# Mutations in a minibinder against a PaaI family thioesterase

The binder covers a set of β-strands and their adjoining loops on a PaaI family thioesterase from a Syntrophomonadaceae bacterium. It has 63 residues, arranged as two helices joined by a loop.

Target sequence: MSEIENRGLEEELFNVLVEHNLQAPFYNMLGLKPTGLGKGWARYSLTLNRQHCNAQGIPHGGVIATMADTAMGNALGTMGIRPLTAELTLHLINSPQVGAQVVVEAEVVSTGSRLGFTKAIVTCEGRIVATAQGCFVNAGPVGP

Starting binder: MSRLEILKVRYAGAMDAIVNGINVVIEIDDLSKEDYEAFVKFLENTQKDAEELLEQIKEEVKK

All structures and outcomes described here are model predictions, not experimental results. Each round mutates the parent sequence, the best design up to that point.

## Round 1: Gly13Asn and Ala38Arg

Gly13 in helix 1 grazes target His91 and Gln133, while Ala38 in helix 2 rests against target Ser110, Thr111 and Phe117. The mutations leave the predicted hold on the target far looser. No reliable complex emerges, possibly because one or both sites lack room for a larger side chain.

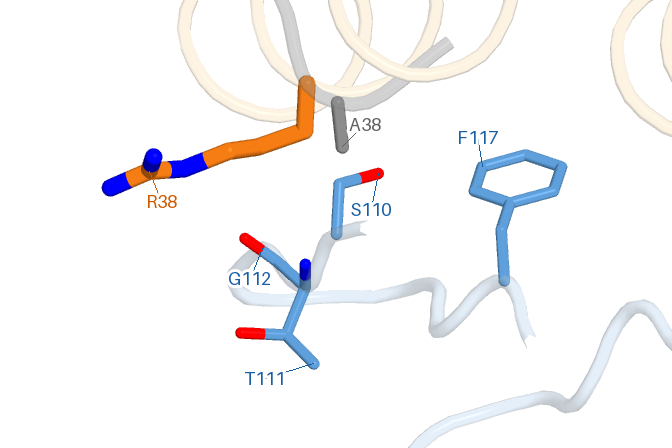
Ala38Arg, with the old side chain in gray, the new in orange, and target Ser110, Thr111, Gly112 and Phe117 in blue. Here and below, any dashes link polar atoms that lie close in one sampled model; the text counts only contacts that most of the models share.

## Round 2: Arg10Glu and Asp35Asn

Arg10 in helix 1 touches target Ile128. Asp35 in helix 2 hydrogen-bonds to the backbone of target Ser113, Arg114 and Leu115. With both mutations, predicted affinity falls. Asn35 keeps those bonds, though a neutral amide may hold them less firmly than a carboxylate, and Glu10 shifts to target Ile93.

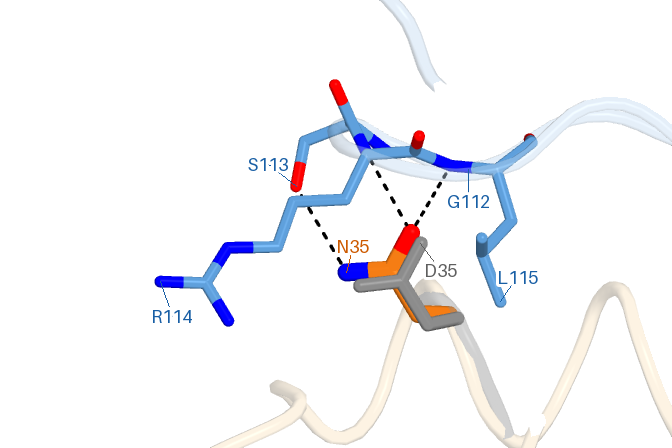
Asp35Asn beside target Gly112 through Leu115.

## Round 3: Val9Tyr and Asn20Thr

In helix 1, Val9 touches target Ile93, and Asn20 hydrogen-bonds to target Glu87 and Thr89. The pair reduces modelled binding. Tyr9 still meets Ile93, while Thr20 loses the Glu87 bond; either that loss or the tyrosine's bulk could contribute.

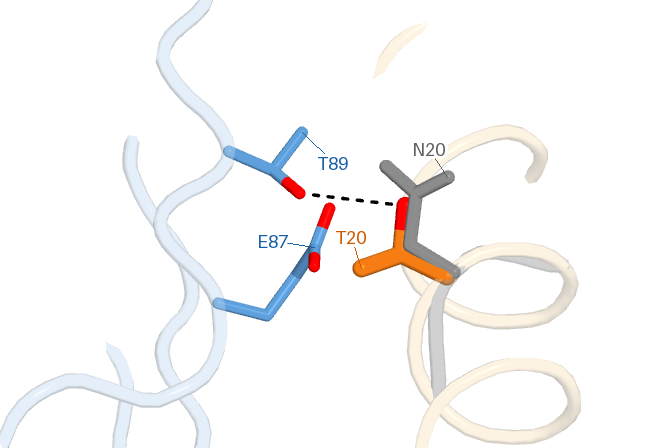
Asn20Thr beside target Glu87 and Thr89.

## Round 4: Met1Arg and Asp35Ser

The N-terminal Met1 lies against target Ile93, and Asp35 grips the target's Ser113 loop. These mutations leave the computed hold much looser, with no dependable pose. Serine is probably too short to reproduce the aspartate's bonds, although Arg1 may also contribute.

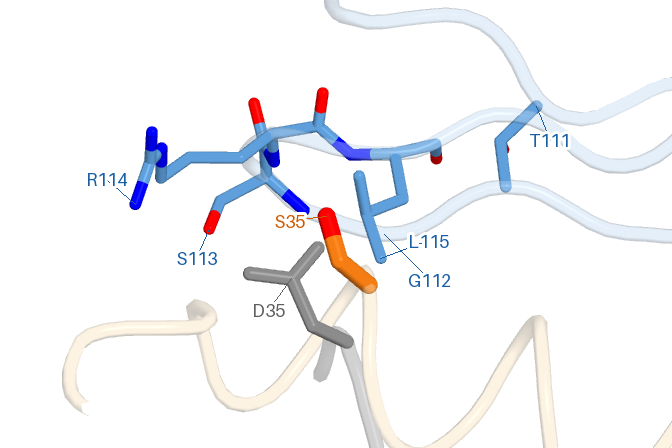
Asp35Ser overlaid on the parent's pose, with target Thr111 through Leu115.

## Round 5: Asp35Asn and Phe42Leu

Asp35 binds the same loop, and Phe42 in helix 2 covers target Val109 and Phe117. When the binder carries both mutations, its expected affinity falls sharply. It cannot be placed confidently. Asn35 permits a complex in round 2, so losing the aromatic ring likely adds to the damage.

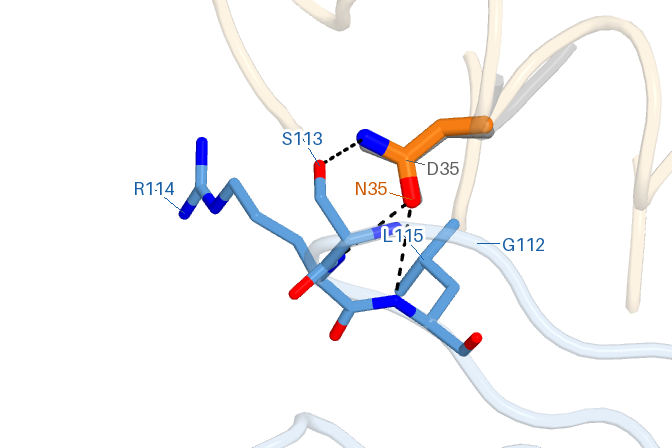
Asp35Asn near target Gly112 through Leu115.

## Round 6: Val25Ile and Leu31Glu

Val25 in helix 1 brushes target Phe117, and Leu31 in the connecting loop contacts target Leu115. The effect is to reduce predicted binding. Neither new residue keeps a steady contact, and charged glutamate is presumably a poor partner for that leucine.

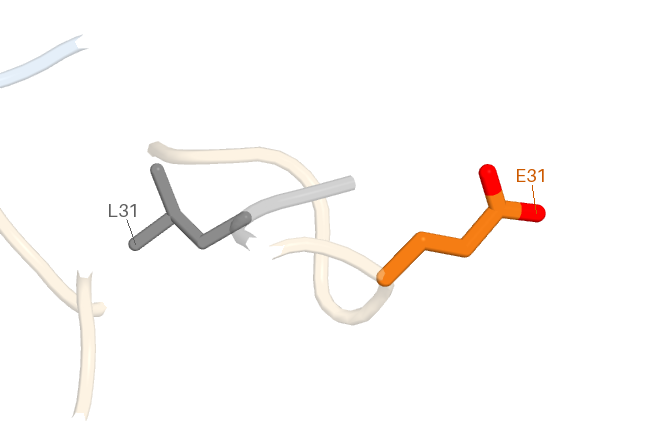
Leu31Glu, with the old binder overlaid on the new pose and no target residue close enough to draw.

## Round 7: Arg10Trp and Ala12Asp

Arg10 meets target Ile128, and nearby Ala12 just reaches target His91. The mutations loosen the modelled hold. Trp10 touches target Ile128 and Thr131, while Asp12 stays marginal, so the contacts do not explain the decline.

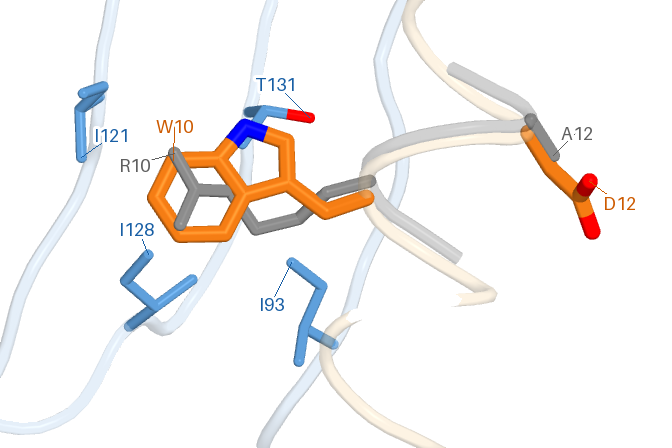
Arg10Trp and Ala12Asp, with target Ile93, Ile128 and Thr131.

## Round 8: Lys8Met and Val9Ile

Lys8 in helix 1 has no steady partner, and Val9 rests on target Ile93. With these mutations, predicted affinity rises, and the variant becomes the parent sequence. Met8 makes no steady contact, and Ile9 stays on Ile93. Binder Val24, Val25 and Ile28 gain packing against target Ala86, Phe117 and Leu115, respectively, suggesting a closer overall fit.

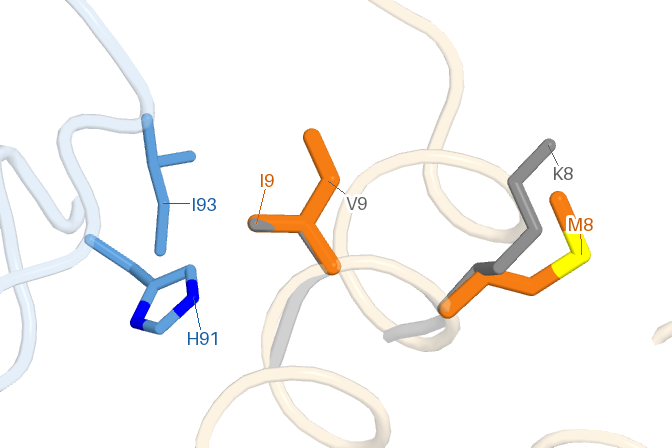
Val9Ile and Lys8Met, with target His91 and Ile93.

## Round 9: Arg10Ser and Leu31Thr

Arg10 now touches target Ile93 and Ile128, and Leu31 contacts target Leu115. The pair reduces computed binding. Both smaller, polar replacements only skim the target, which points to lost packing.

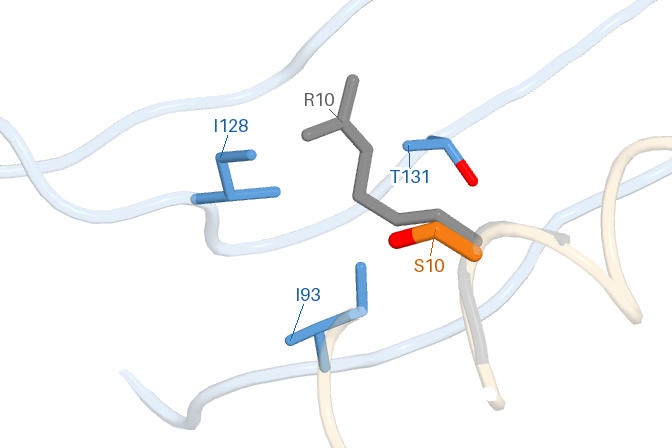
Arg10Ser near target Ile93, Ile128 and Thr131.

## Round 10: Ala17Leu and Asn20Arg

Ala17 in helix 1 sits against target Gln133, and Asn20 bridges target Glu87 and Thr89. The mutations leave the predicted hold far looser. No reliable pose remains, perhaps because two larger side chains crowd the strands.

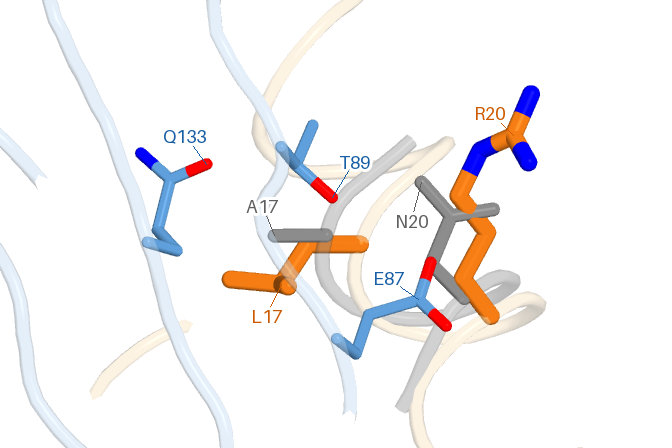
Asn20Arg and Ala17Leu, with target Glu87, Thr89 and Gln133.

## Round 11: Ile28Val and Asp35Gly

Ile28 in the connecting loop touches target Leu115, beside the target loop held by Asp35. With both changes, expected affinity drops steeply. The binder has no confident placement, probably because glycine has no side chain to accept hydrogen bonds.

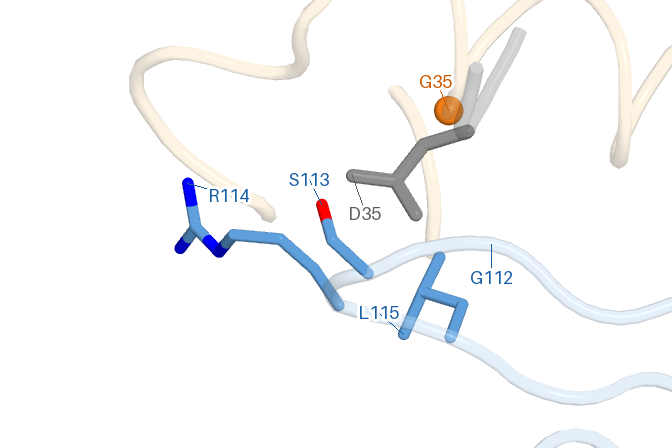
Asp35Gly beside target Gly112 through Leu115.

## Round 12: Ile6Val and Ala38Glu

Ile6 in helix 1 contacts target Ile93, and Ala38 nestles against target Ser110, Thr111 and Phe117. The pair greatly reduces modelled binding, leaving no dependable complex. As in round 1, position 38 may be too cramped for a long, charged residue, though neither round isolates it.

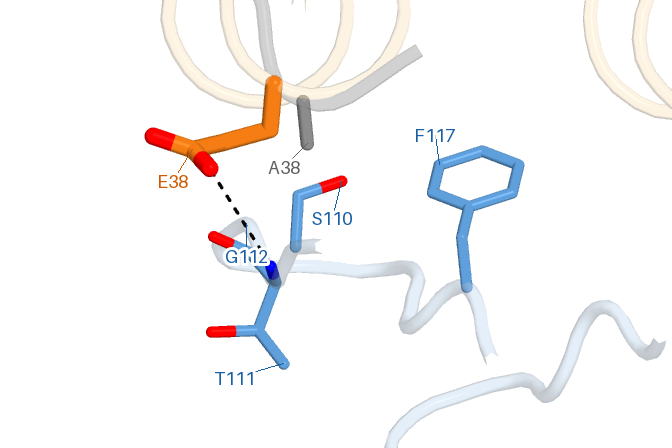
Ala38Glu near target Ser110, Thr111 and Phe117.

## Round 13: Ile9Val and Val24Leu

Ile9 touches target Ile93, and Val24 in helix 1 covers target Ala86, Glu87 and Cys135. The mutations leave the predicted hold about as it was, and the parent sequence stays. Val9 moves to target His91, while Leu24 retains Ala86 and Cys135. Both sites appear to tolerate similar aliphatic residues.

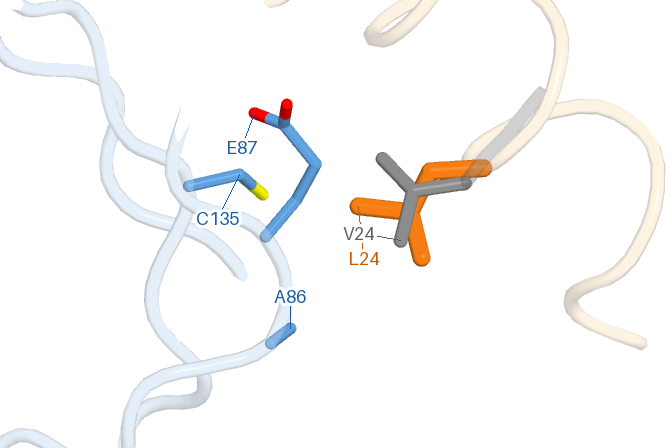
Val24Leu beside target Ala86, Glu87 and Cys135.

## Round 14: Asp16Glu and Ala17Gly

Asp16 in helix 1 hydrogen-bonds to target His91, and Ala17 meets target Gln133. With this pair, computed affinity holds roughly steady, and the parent sequence is kept. Glu16 preserves the bond and adds packing on target Thr89. That may offset losses elsewhere, including the bond from binder Asn20 to target Glu87.

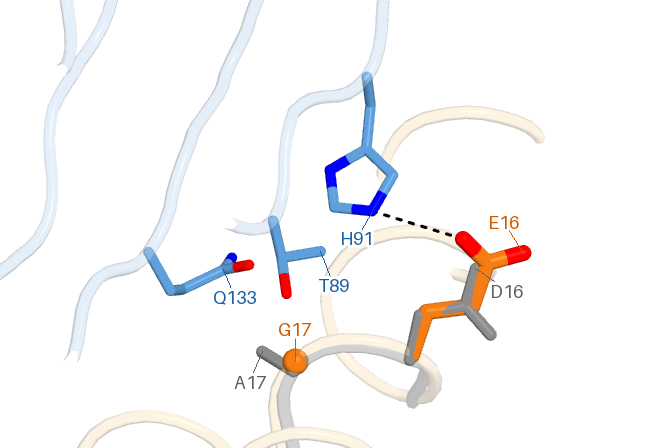
Asp16Glu and Ala17Gly, with target Thr89, His91 and Gln133.

## Round 15: Ala17Val and Val24Ala

Ala17 abuts target Gln133, and Val24 spans target Ala86, Glu87 and Cys135. The effect is to reduce predicted binding. Val17 keeps its partner, but Ala24 reaches only Glu87. Lost packing at position 24 and added bulk at 17 are both plausible causes.

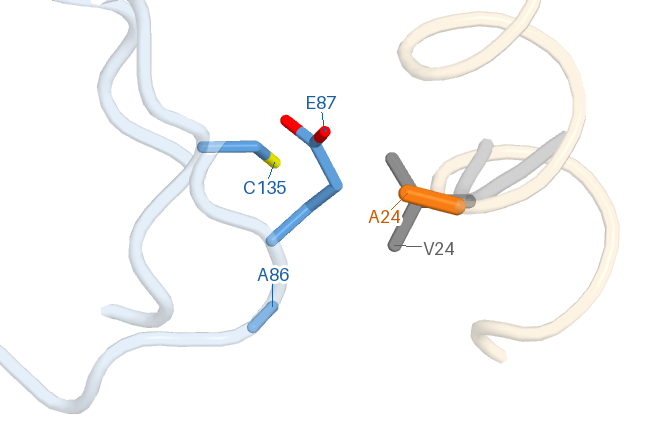
Val24Ala beside target Ala86, Glu87 and Cys135.

## Round 16: Asp16Glu and Asp35Glu

Asp16 bonds to target His91, and Asp35 to the target's Ser113 loop. Lengthening both leaves the modelled hold far looser. The hydrogen bonds persist, but binder Ile9 and Val24 lose packing. Because Glu16 is tolerated in round 14, Glu35 is the likelier cause, perhaps by displacing the binder.

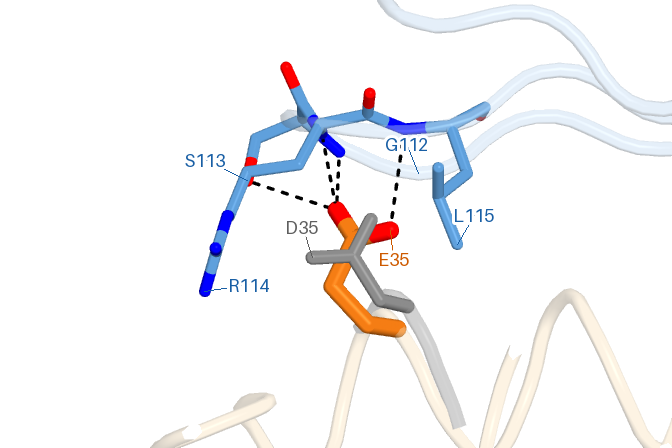
Asp35Glu beside target Gly112 through Leu115.

## Round 17: Leu31Phe and Phe42Arg

Leu31 contacts target Leu115, and Phe42 lies on target Val109, Phe117 and Gln133. With both mutations, expected affinity falls sharply. Phe31 keeps its contact. Arg42 forms a salt bridge with target Glu87 and a bond to the backbone of target Gly134, but leaves Val109 and Gln133. These polar gains may not repay burying a charge in place of a ring.

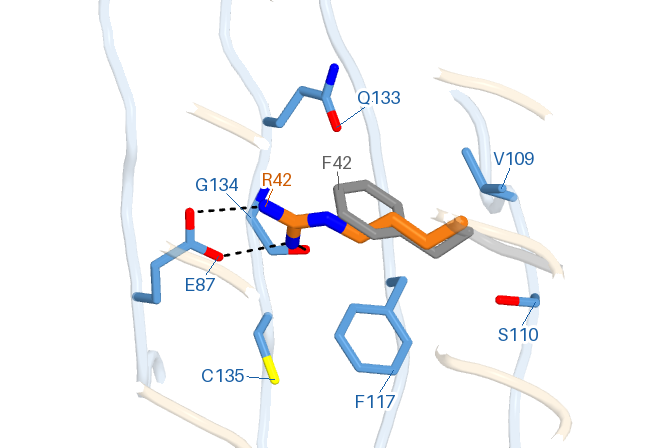
Phe42Arg among target Glu87, Val109, Phe117, Gln133 and Gly134.

## Round 18: Ala17Asp and Ile28Val

Ala17 touches target Gln133, and Ile28 touches target Leu115. The pair reduces computed binding. Both contacts survive, but Asp17 takes over the bond to target His91 from binder Asp16, suggesting that the neighbouring carboxylates compete.

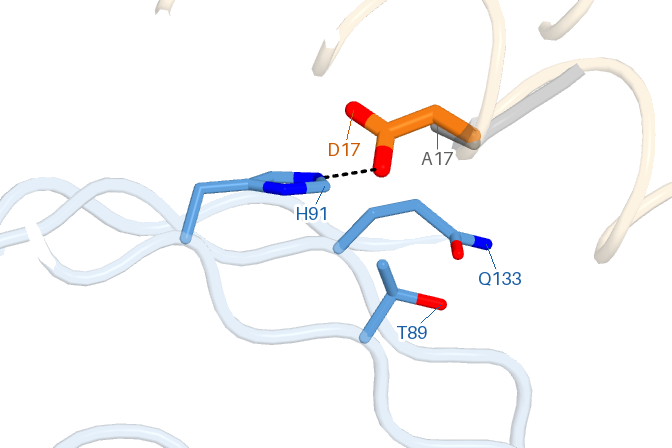
Ala17Asp near target Thr89, His91 and Gln133.

## Round 19: Ile6Glu and Arg10Met

Ile6 and Arg10 both rest on target Ile93, and Arg10 also reaches target Ile128. The mutations leave the predicted hold tighter and are carried forward. Glu6 lies against both isoleucines, hydrogen-bonds to target Asn94 and forms a salt bridge with target Arg127, while Met10 meets target Thr131. The new polar bonds and the removal of a nearby positive charge may both help.

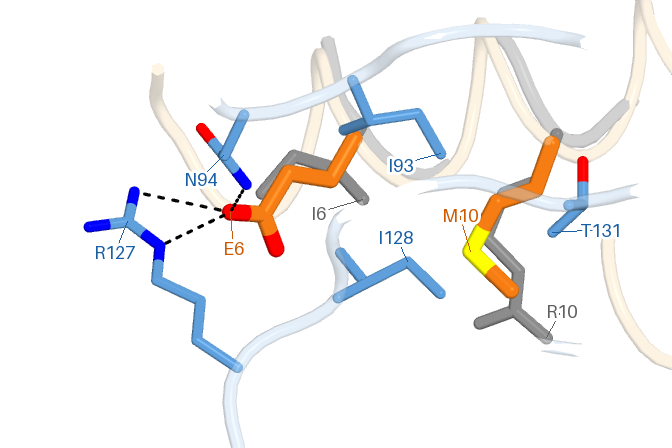
Ile6Glu and Arg10Met, with target Ile93, Asn94, Arg127, Ile128 and Thr131.

## Final design and target preferences

The best design carries Ile6Glu, Lys8Met, Val9Ile and Arg10Met, and its predicted binding is far better than that of the starting binder.

Final binder: MSRLEELMIMYAGAMDAIVNGINVVIEIDDLSKEDYEAFVKFLENTQKDAEELLEQIKEEVKK

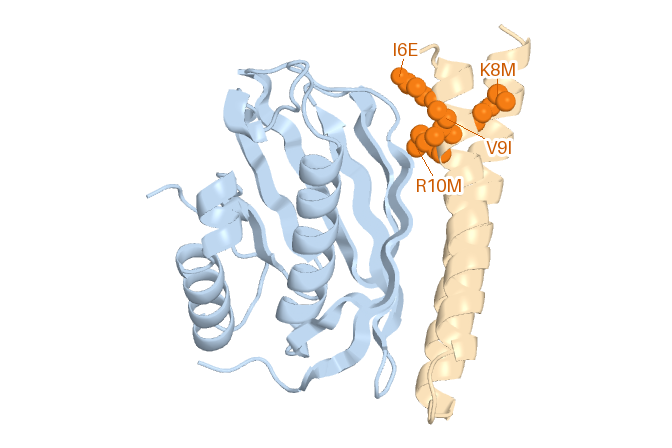
The final complex, with the target in pale blue, the binder in pale orange and the mutated side chains as orange spheres.

In helix 2 of the binder, the predictions favor aspartate at 35 for the target's Ser113 loop, a small residue at 38, and phenylalanine at 42 over target Val109 and Phe117. In the connecting loop, they favor a hydrophobic residue at 31 against target Leu115.

Along helix 1, they favor glutamate at 6 near target Arg127, together with methionine at 10. They also favor aliphatic residues at 9 and 24, an acid at 16 for target His91, a small residue at 17, and asparagine at 20 for target Glu87 and Thr89.

Because the mutations come in pairs, these single-position preferences are inferences. The predictions argue most strongly against replacing binder Asp35 or Phe42, placing long charged residues at 38, and enlarging positions 17 and 20 together.